# Shaping a minibinder for a bacterial acyltransferase

The target is a bacterial acyltransferase, or one domain of it: MMINETSKRVIYFREHDAKVVGKGSFYLDQIVWLNGDQVVLGESVGFNFGCYVNGYGGLTIGDRSRIGPLSTIHTANHVFDDPDVPLLEQGWIKQPVTIGEDCWVAMSVCVLPGVTIGDRCVIGAGSVVTKDIPPDSVAVGNPCRVIRNRRAGRSG

The starting binder is a helical protein of 82 residues: DDEIYEFLESLSDQELAILLDMMMTVLLHIANEAEKAGNPELSDRADDLLFEMFSFWSEEEYSLEEFAELMESFLDILEEAS

Folding the sequences together gives this model.
């Protein structure tokens, strides 16, 4: 609970907003939250303003991870393999997404279905994450690519 | 710096959140470019501030004074990198 100091406004997830809501997980403003019953949130997971999250295919986010403003997470794709069947009649392929602990997903990132982002990753603003990102990575771009390891072997 | 504090005080919660994410994004860029240019000292300082800001963002409470101190540090790094 916030008290009389200057602080950012948070809205805590209620127990039934997701399949699992870890203690202290929150969002800062309006988000689009779909199929929360398929979402597992660790402790202190935060979503910034305007995020779109669709957990239809399953979503797990580890402790202390932060999803930046206007970022989107998608966990299923329309099937379109059969040209003789209307697109909307071909159904969906569920492709769960996992985001590890202590990750920063920056502003306006698009996370595509089936991606695993490892622990302690930084995903740069405007990236489209189309493939798994190993732990301890800094990754940017569309398509998102690892550009270096996160502070591995650096000063203190 | 009273000017930075007054500026931050004028911003909405949404504007503050976007500003923080933008500063962190710029620091990420500076760290990457400084590393490529063979300037590990600047790269390390940018990374250090980046993860200090991430820790600040991770806190559910903050003060505008702390935010202003981070912004002052950011502006110092930005000037050095320019």
């Amino acid at each position: 609970m916030m008290i009389n100091e200057t602080s950012k406004r948070v809205i805590y997830f209620r127990e039934h907003d997701a399949k699992v809501v870890g203690k202290g997980s929150f969002y800062l403003d309006q988000i689009v939250w779909l199929n929360g019953d398929q979402v597992v949130l660790g402790e202190s997971v935060g979503f910034n303003f305007g995020c779109y999250v669709n957990g239809y295919g399953g979503l797990t986010i580890g402790d202390r991870s932060r999803i930046g403003p206007l970022s989107t997470i998608h966990t299923a794709n329309h099937v379109f393999d059969d040209p003789d069947v209307p697109l909307l009649e071909q159904g969906w392929i569920k492709q769960p997404v996992t985001i590890g602990e202590d990750c920063w997903v920056a502003m306006s990132v698009c996370v595509l279905p089936g991606v695993t982002i490892g622990d302690r990753c930084v995903i740069g603003a405007g990236s489209v994450v189309t493939k798994d990102i190993p732990p301890d990575s800094v990754a940017v771009g569309n398509p998102c690519r690892v550009i270096r390891n996160r502070r591995a072997g650096r000063s203190g | 710096d009273d000017e930075i504090y007054e500026f931050l005080e004028s911003l909405s919660d949404q504007e503050l959140a976007i500003l923080l994410d933008m500063m962190m994004t710029v620091l990420l860029h500076i760290a990457n470019e400084a590393e490529k240019a063979g300037n590990p000292e600047l790269s390390d300082r940018a990374d250090d501030l980046l993860f200090e800001m991430f820790s600040f963002w991770s806190e559910e409470e903050y003060s505008l004074e702390e935010f202003a101190e981070l912004m002052e540090s950011f502006l110092d790094i930005l000037e050095e990198a320019s």

The site combines the target's nonpolar F49, W104, M107, V122 and V138 with charged residues such as D29, R66 and R148. The binder meets it with helices 2 and 3 and the following loop. Every structure and outcome here is computed, and none is measured. Each design is compared with the parent, the best design so far.

## Helix 2 and the loop after helix 3

What does T25I+N32R+E60D+E61Y do? Predicted binding is weaker. In the parent, T25 and N32 rest on target A125 and I147, loop residue E60 hydrogen-bonds to target Y12, and E61 grazes target M2. The mutant cannot be placed reliably, leaving the cause open.

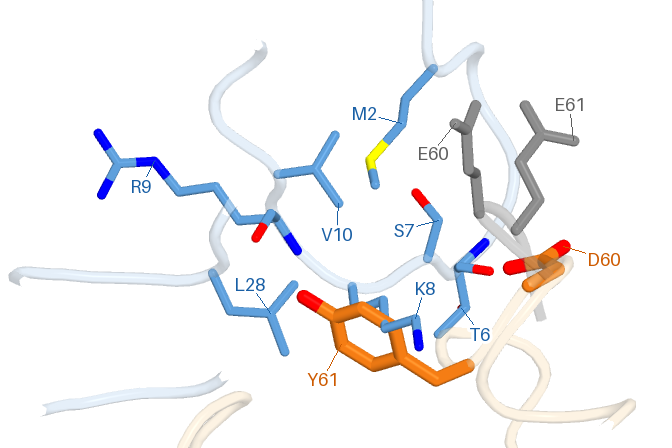
E60D+E61Y overlaid on the parent's pose near target M2, K8 and V10, with old side chains gray, new ones orange and target residues blue. Throughout, dashed lines are the polar contacts of just the one model drawn; the description keeps to bonds found in a majority of the models.

How does M24W fare? The modelled interaction gets weaker. Binder M24 lies against target W104, and with tryptophan no dependable pose emerges. The rigid double ring may be too bulky for a space that suits flexible methionine.

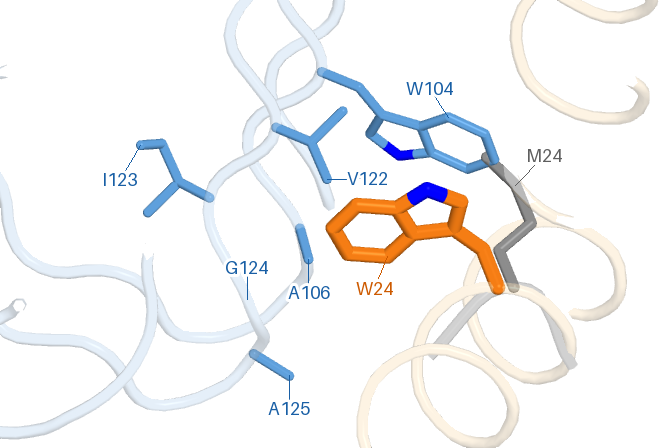
M24W beside target W104, A106 and V122.

And A17N+D21F+N32D? Predicted affinity is lower, and the pose is uncertain. The parent's A17 skims target N48 and F49, while D21 hydrogen-bonds to the backbone of target M107. Phenylalanine's side chain cannot make that bond, one possible cause among these changes.

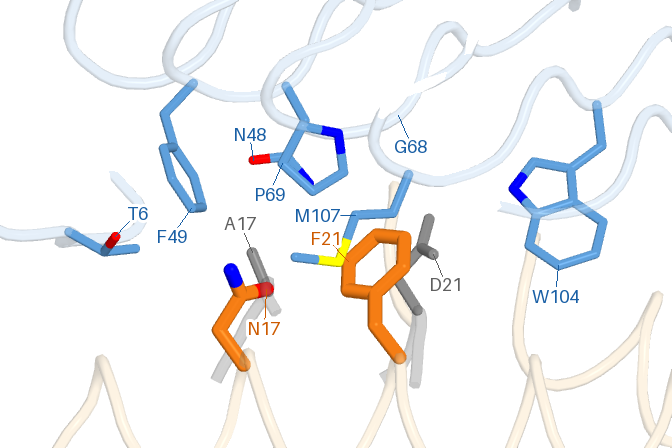
D21F+A17N near target N48, F49 and M107.

Does E59D matter? Predicted binding is about the same, so the parent stays. This loop position loses its backbone hydrogen bond to target K8, which suggests the bond is dispensable.

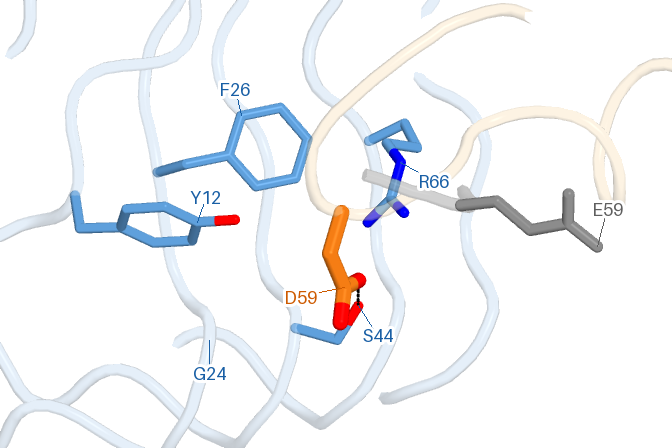
E59D near target Y12, F26 and R66, with the parent overlaid on the new pose.

What about Q14R? Predicted binding is stronger, and this design becomes the parent. Early in helix 2, arginine keeps glutamine's contact with target F49 and turns a hydrogen bond with target D29 into a salt bridge. Pairing opposite charges probably explains the gain.

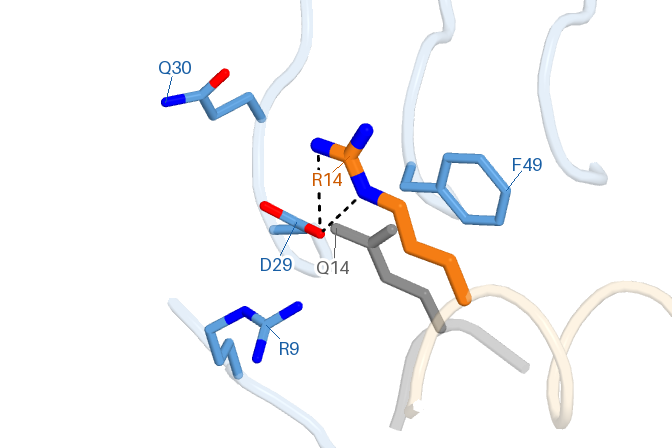
Q14R beside target D29 and F49.

What follows from R14H+D21L+L28Y+N32I? Predicted affinity is far lower, with no trustworthy pose. The side chains that bond to target D29 and M107 are both replaced, and a larger ring supplants the leucine against target V122 and V138. Any of these could hurt.

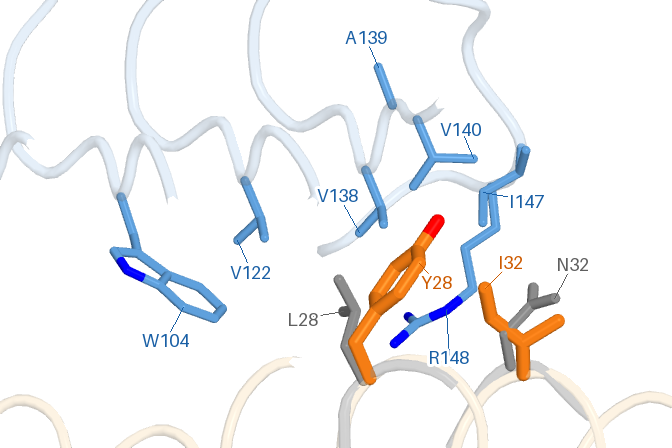
L28Y+N32I overlaid on the parent's pose near target V122, V138 and I147.

## Helices 2 and 3 around target W104 and R148

How does E9L+I18Y+F54Y+Y62M compare? The modelled interaction weakens, and its geometry is unresolved. The parent's I18 sits on target F49 and M107, and its F54 on target R66, C103 and W104. Tyrosine adds bulk and polarity at both sites, which may fit poorly.

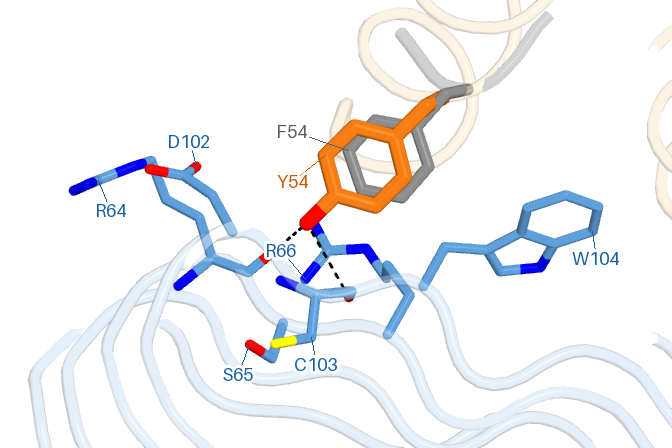
F54Y beside target R66, C103 and W104.

What does N32T do alone? Predicted affinity hardly moves, and the parent is retained. In helix 2, threonine trades packing against target I147 for a hydrogen bond to target R148. Elsewhere, binder D47 gains a salt bridge to target R151 while contacts with target K8 disappear, so gains and losses may cancel.

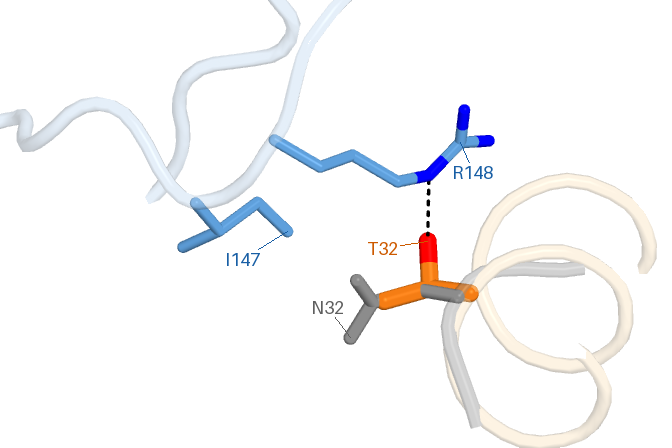
N32T beside target I147 and R148.

Where does D13E+A17Q+L50F+F51D lead? Predicted binding strengthens, and all four mutations carry forward. Binder Q17 adds a hydrogen bond to target N48. On helix 3, F50 spans target W104 and V122, where leucine reaches only W104, and D51 replaces a phenylalanine lacking steady contact, forming a salt bridge to target R150. Binder E13 stays peripheral. Each new contact plausibly helps, but none is tested alone.

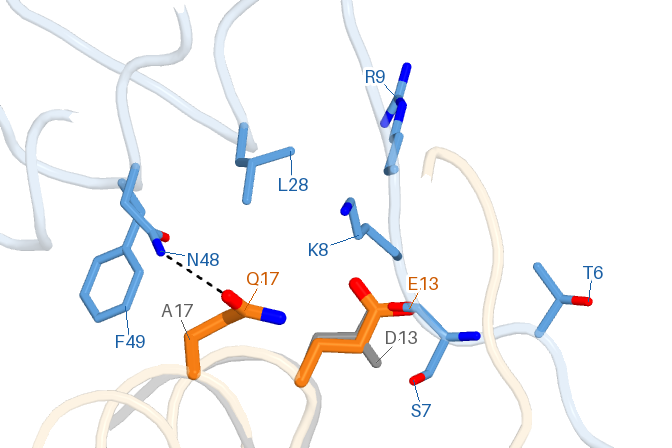
A17Q+D13E near target S7, K8, N48 and F49.

What happens with E9Q+S58G+Y62M? Predicted affinity drops. Glycine removes binder S58's hydrogen bond to target R66, binder residue 62 shifts from target K8 to R9, and backbone bonds to K8 vanish. These losses may contribute, while binder position 9 stays off the interface.

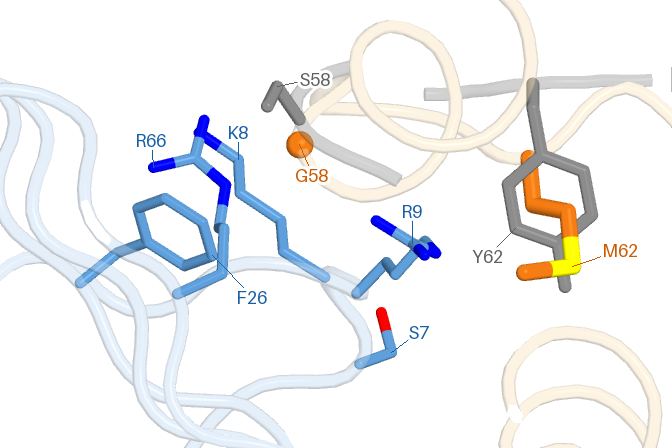
Y62M+S58G near target K8, R9 and R66.

And L28M+N32T+R45K+S55D? The modelled interaction gets stronger, giving a new parent. Binder L28 touches target W104 and V122, whereas the longer methionine stretches across V122, G124, V138 and V140. Binder T32 meets target I147 and R148, and K45 and D55 make no lasting contact. Broader nonpolar packing is a plausible, unproven cause.

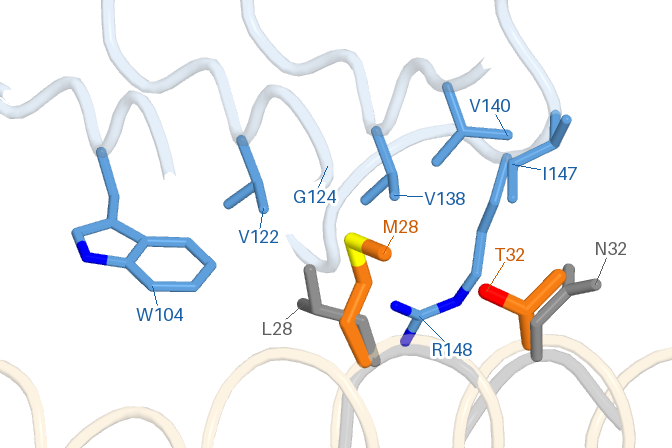
L28M+N32T near target V122, V138, V140 and R148.

## The end of helix 3 and the flanks of the interface

What is the effect of W57D? Predicted binding is essentially unchanged, and the parent stays. Tryptophan covers target F26, G46, N48 and R66 and makes a backbone hydrogen bond to K8, while aspartate makes only a backbone bond to R66. The contacts do not explain why this costs so little.

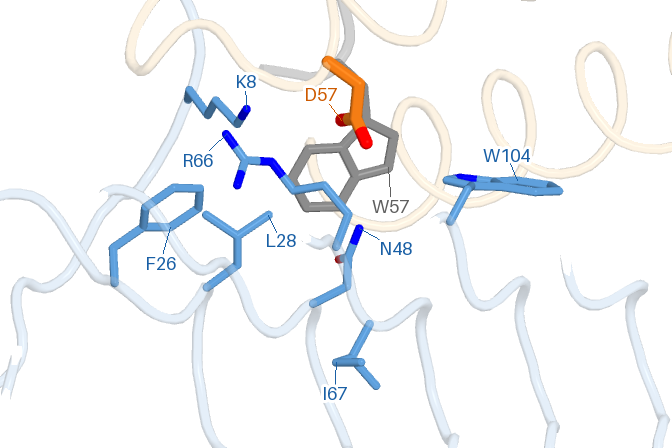
W57D near target F26, N48 and R66.

How does H29Y+S58G+L64F turn out? Predicted affinity is higher, and all three are kept. Binder Y29 settles against target V140, which histidine only brushes, and F64 in helix 4 reaches target N4. The larger rings may outweigh the hydrogen bond to target R66 that S58G again removes.

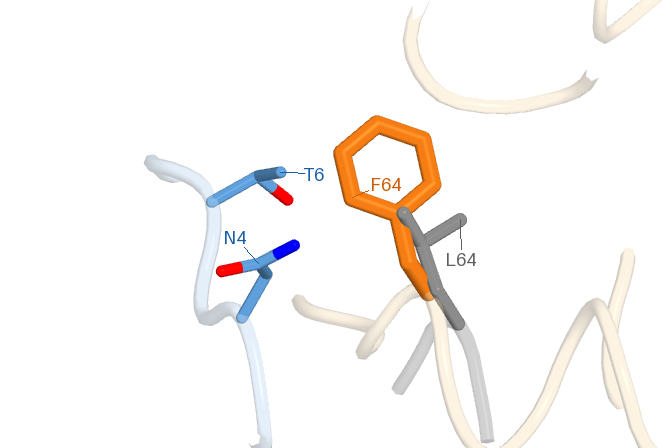
L64F near target N4 and T6.

What comes of Q17F+E35K+E59H+F64P? Predicted binding is much weaker. Binder position 17 loses its hydrogen bond to target N48, and E35K replaces a salt bridge to target R148 with neighbouring positive charges. Proline gives up target N4 and may distort helix 4. New contacts, including binder H59's backbone bond to target K8, apparently cannot compensate.

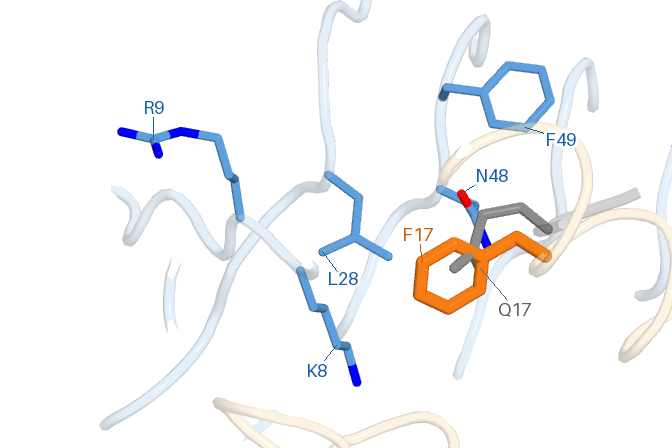
Q17F near target K8, L28 and N48.

What about R14K+F50L+D51P+F54Y? The modelled interaction weakens sharply. Binder K14 bonds to target Q30 instead of D29, L50 scarcely reaches target W104, and P51 loses salt bridges to target R150 and R151 while probably straining helix 3. Binder Y54 adds a hydrogen bond to the backbone of target R64, seemingly too little in return.

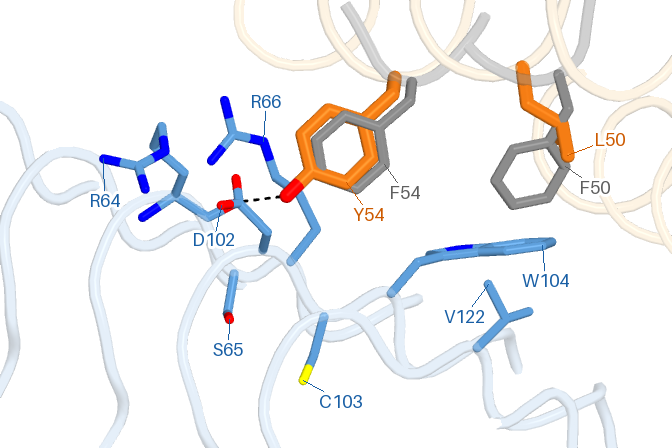
F54Y+F50L near target R64, R66, W104 and V122.

Does D44G+D48Y+E60P+E61K shift anything? Predicted affinity stays about level, so none is adopted. Binder D44 and D48 lose salt bridges to target R154, and E60 its hydrogen bond to target Y12. These may matter little, or removing binder E61's negative charge near target E5 may offset them.

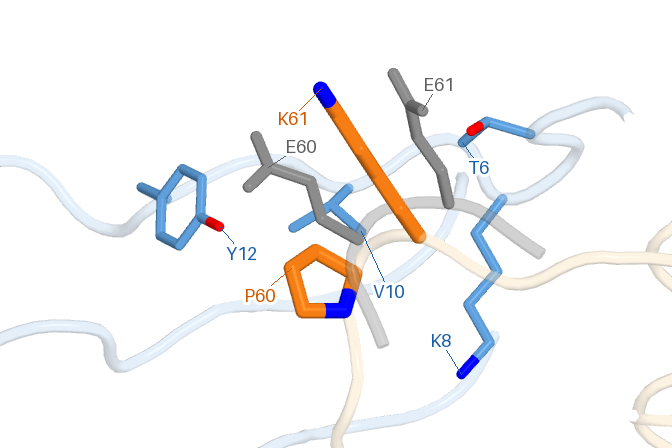
E60P+E61K near target T6, V10 and Y12.

How does W57D+E60P+Y62M fare? Predicted binding is stronger, and this becomes the parent. Binder D57 exchanges aromatic packing for a salt bridge to target R9, M62 moves from target T6 onto that same arginine, and P60 loosens contact with target Y12. W57D alone is neutral in an earlier parent, so the benefit seems to depend on context.

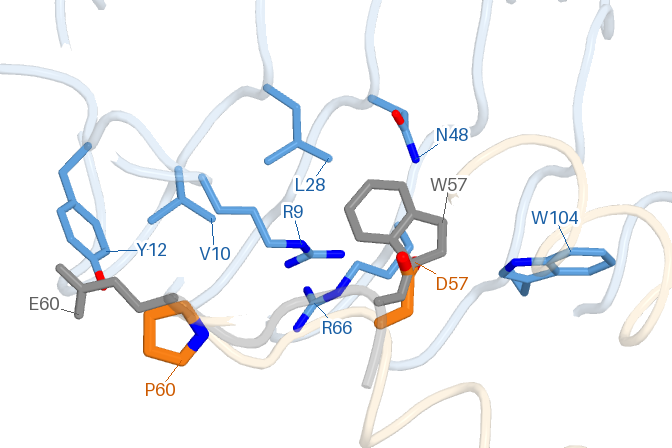
W57D+E60P near target R9, V10 and Y12.

## Along the face of helix 2

What does Q17K+M24W+M28S bring? Predicted affinity falls steeply, and no convincing pose remains. The design replaces target N48's hydrogen-bond partner and repeats the tryptophan that is unfavorable alone. Small, polar serine is also unlikely to cover the target valines that binder M28 spans.

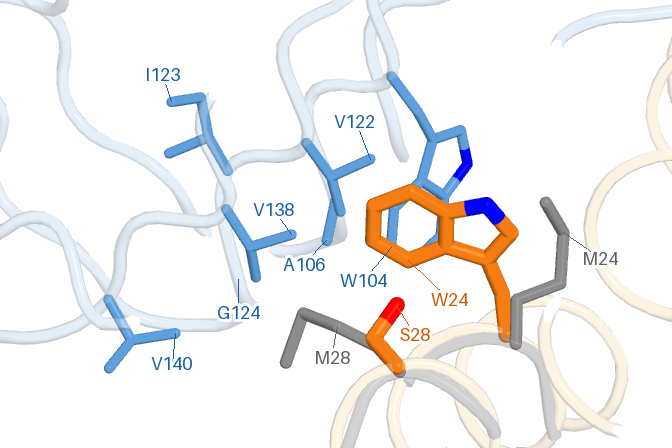
M28S+M24W overlaid on the parent's pose near target W104, V122 and V138.

And R14Y+M28L+P60T+E61K? The modelled interaction is far weaker. Binder Y14 hydrogen-bonds to target D29 but cannot match its charge, and leucine retreats from target G124, V138 and V140 to W104 and V122. Both changes may contribute, despite new loop contacts with target K8.

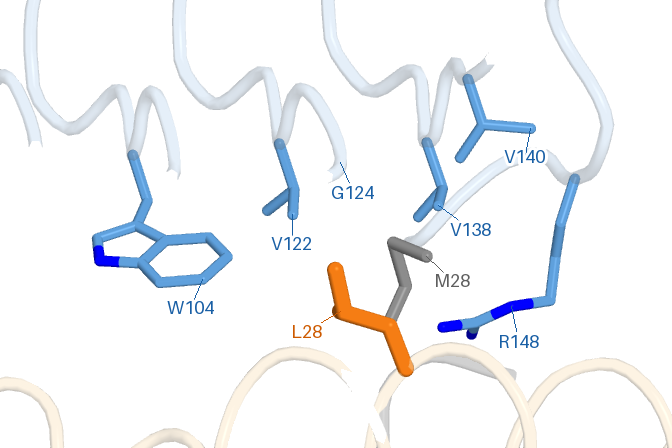
M28L near target W104, V122, V138 and V140.

## The whole interface

The best design is the parent formed by adding W57D+E60P+Y62M, with far stronger predicted binding than the start and a confidently modelled interface: DDEIYEFLESLSERELQILLDMMMTVLMYIATEAEKAGNPELSDKADDLFDEMFDFDGEPEMSFEEFAELMESFLDILEEAS

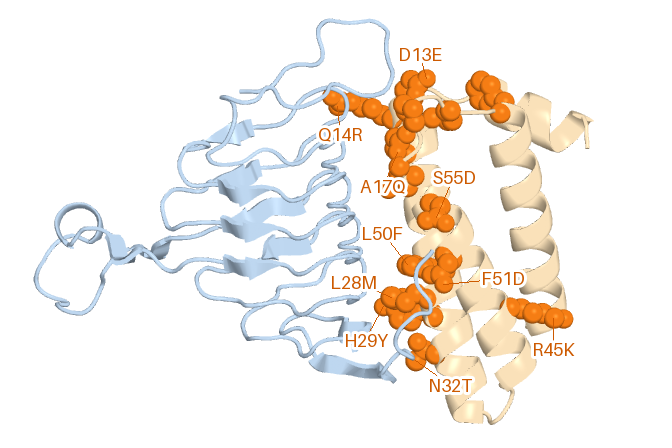
The final complex, with the target pale blue, the binder pale orange and side chains that differ from the start as orange spheres.

The predictions favor a nonpolar centre. Binder M24, F50 and F54 surround target W104, I18 lies on target F49 and M107, and a long M28 with an aromatic Y29 covers the valine patch out to target V140.

Around it, they favor matched polar partners: binder R14 for target D29, Q17 for target N48, D21 for the backbone of target M107, and acids at binder positions 35, 51 and 57 for target R148, R150 and R9. Only R14's benefit is shown in isolation. Binder positions 44, 48, 59 and 60 appear more tolerant.

The predictions argue against tryptophan at binder position 24. Less directly, from combined mutations, they discourage replacing R14 or D21, shrinking residue 28 or 50, placing a positive charge beside target R148, and putting proline inside a helix.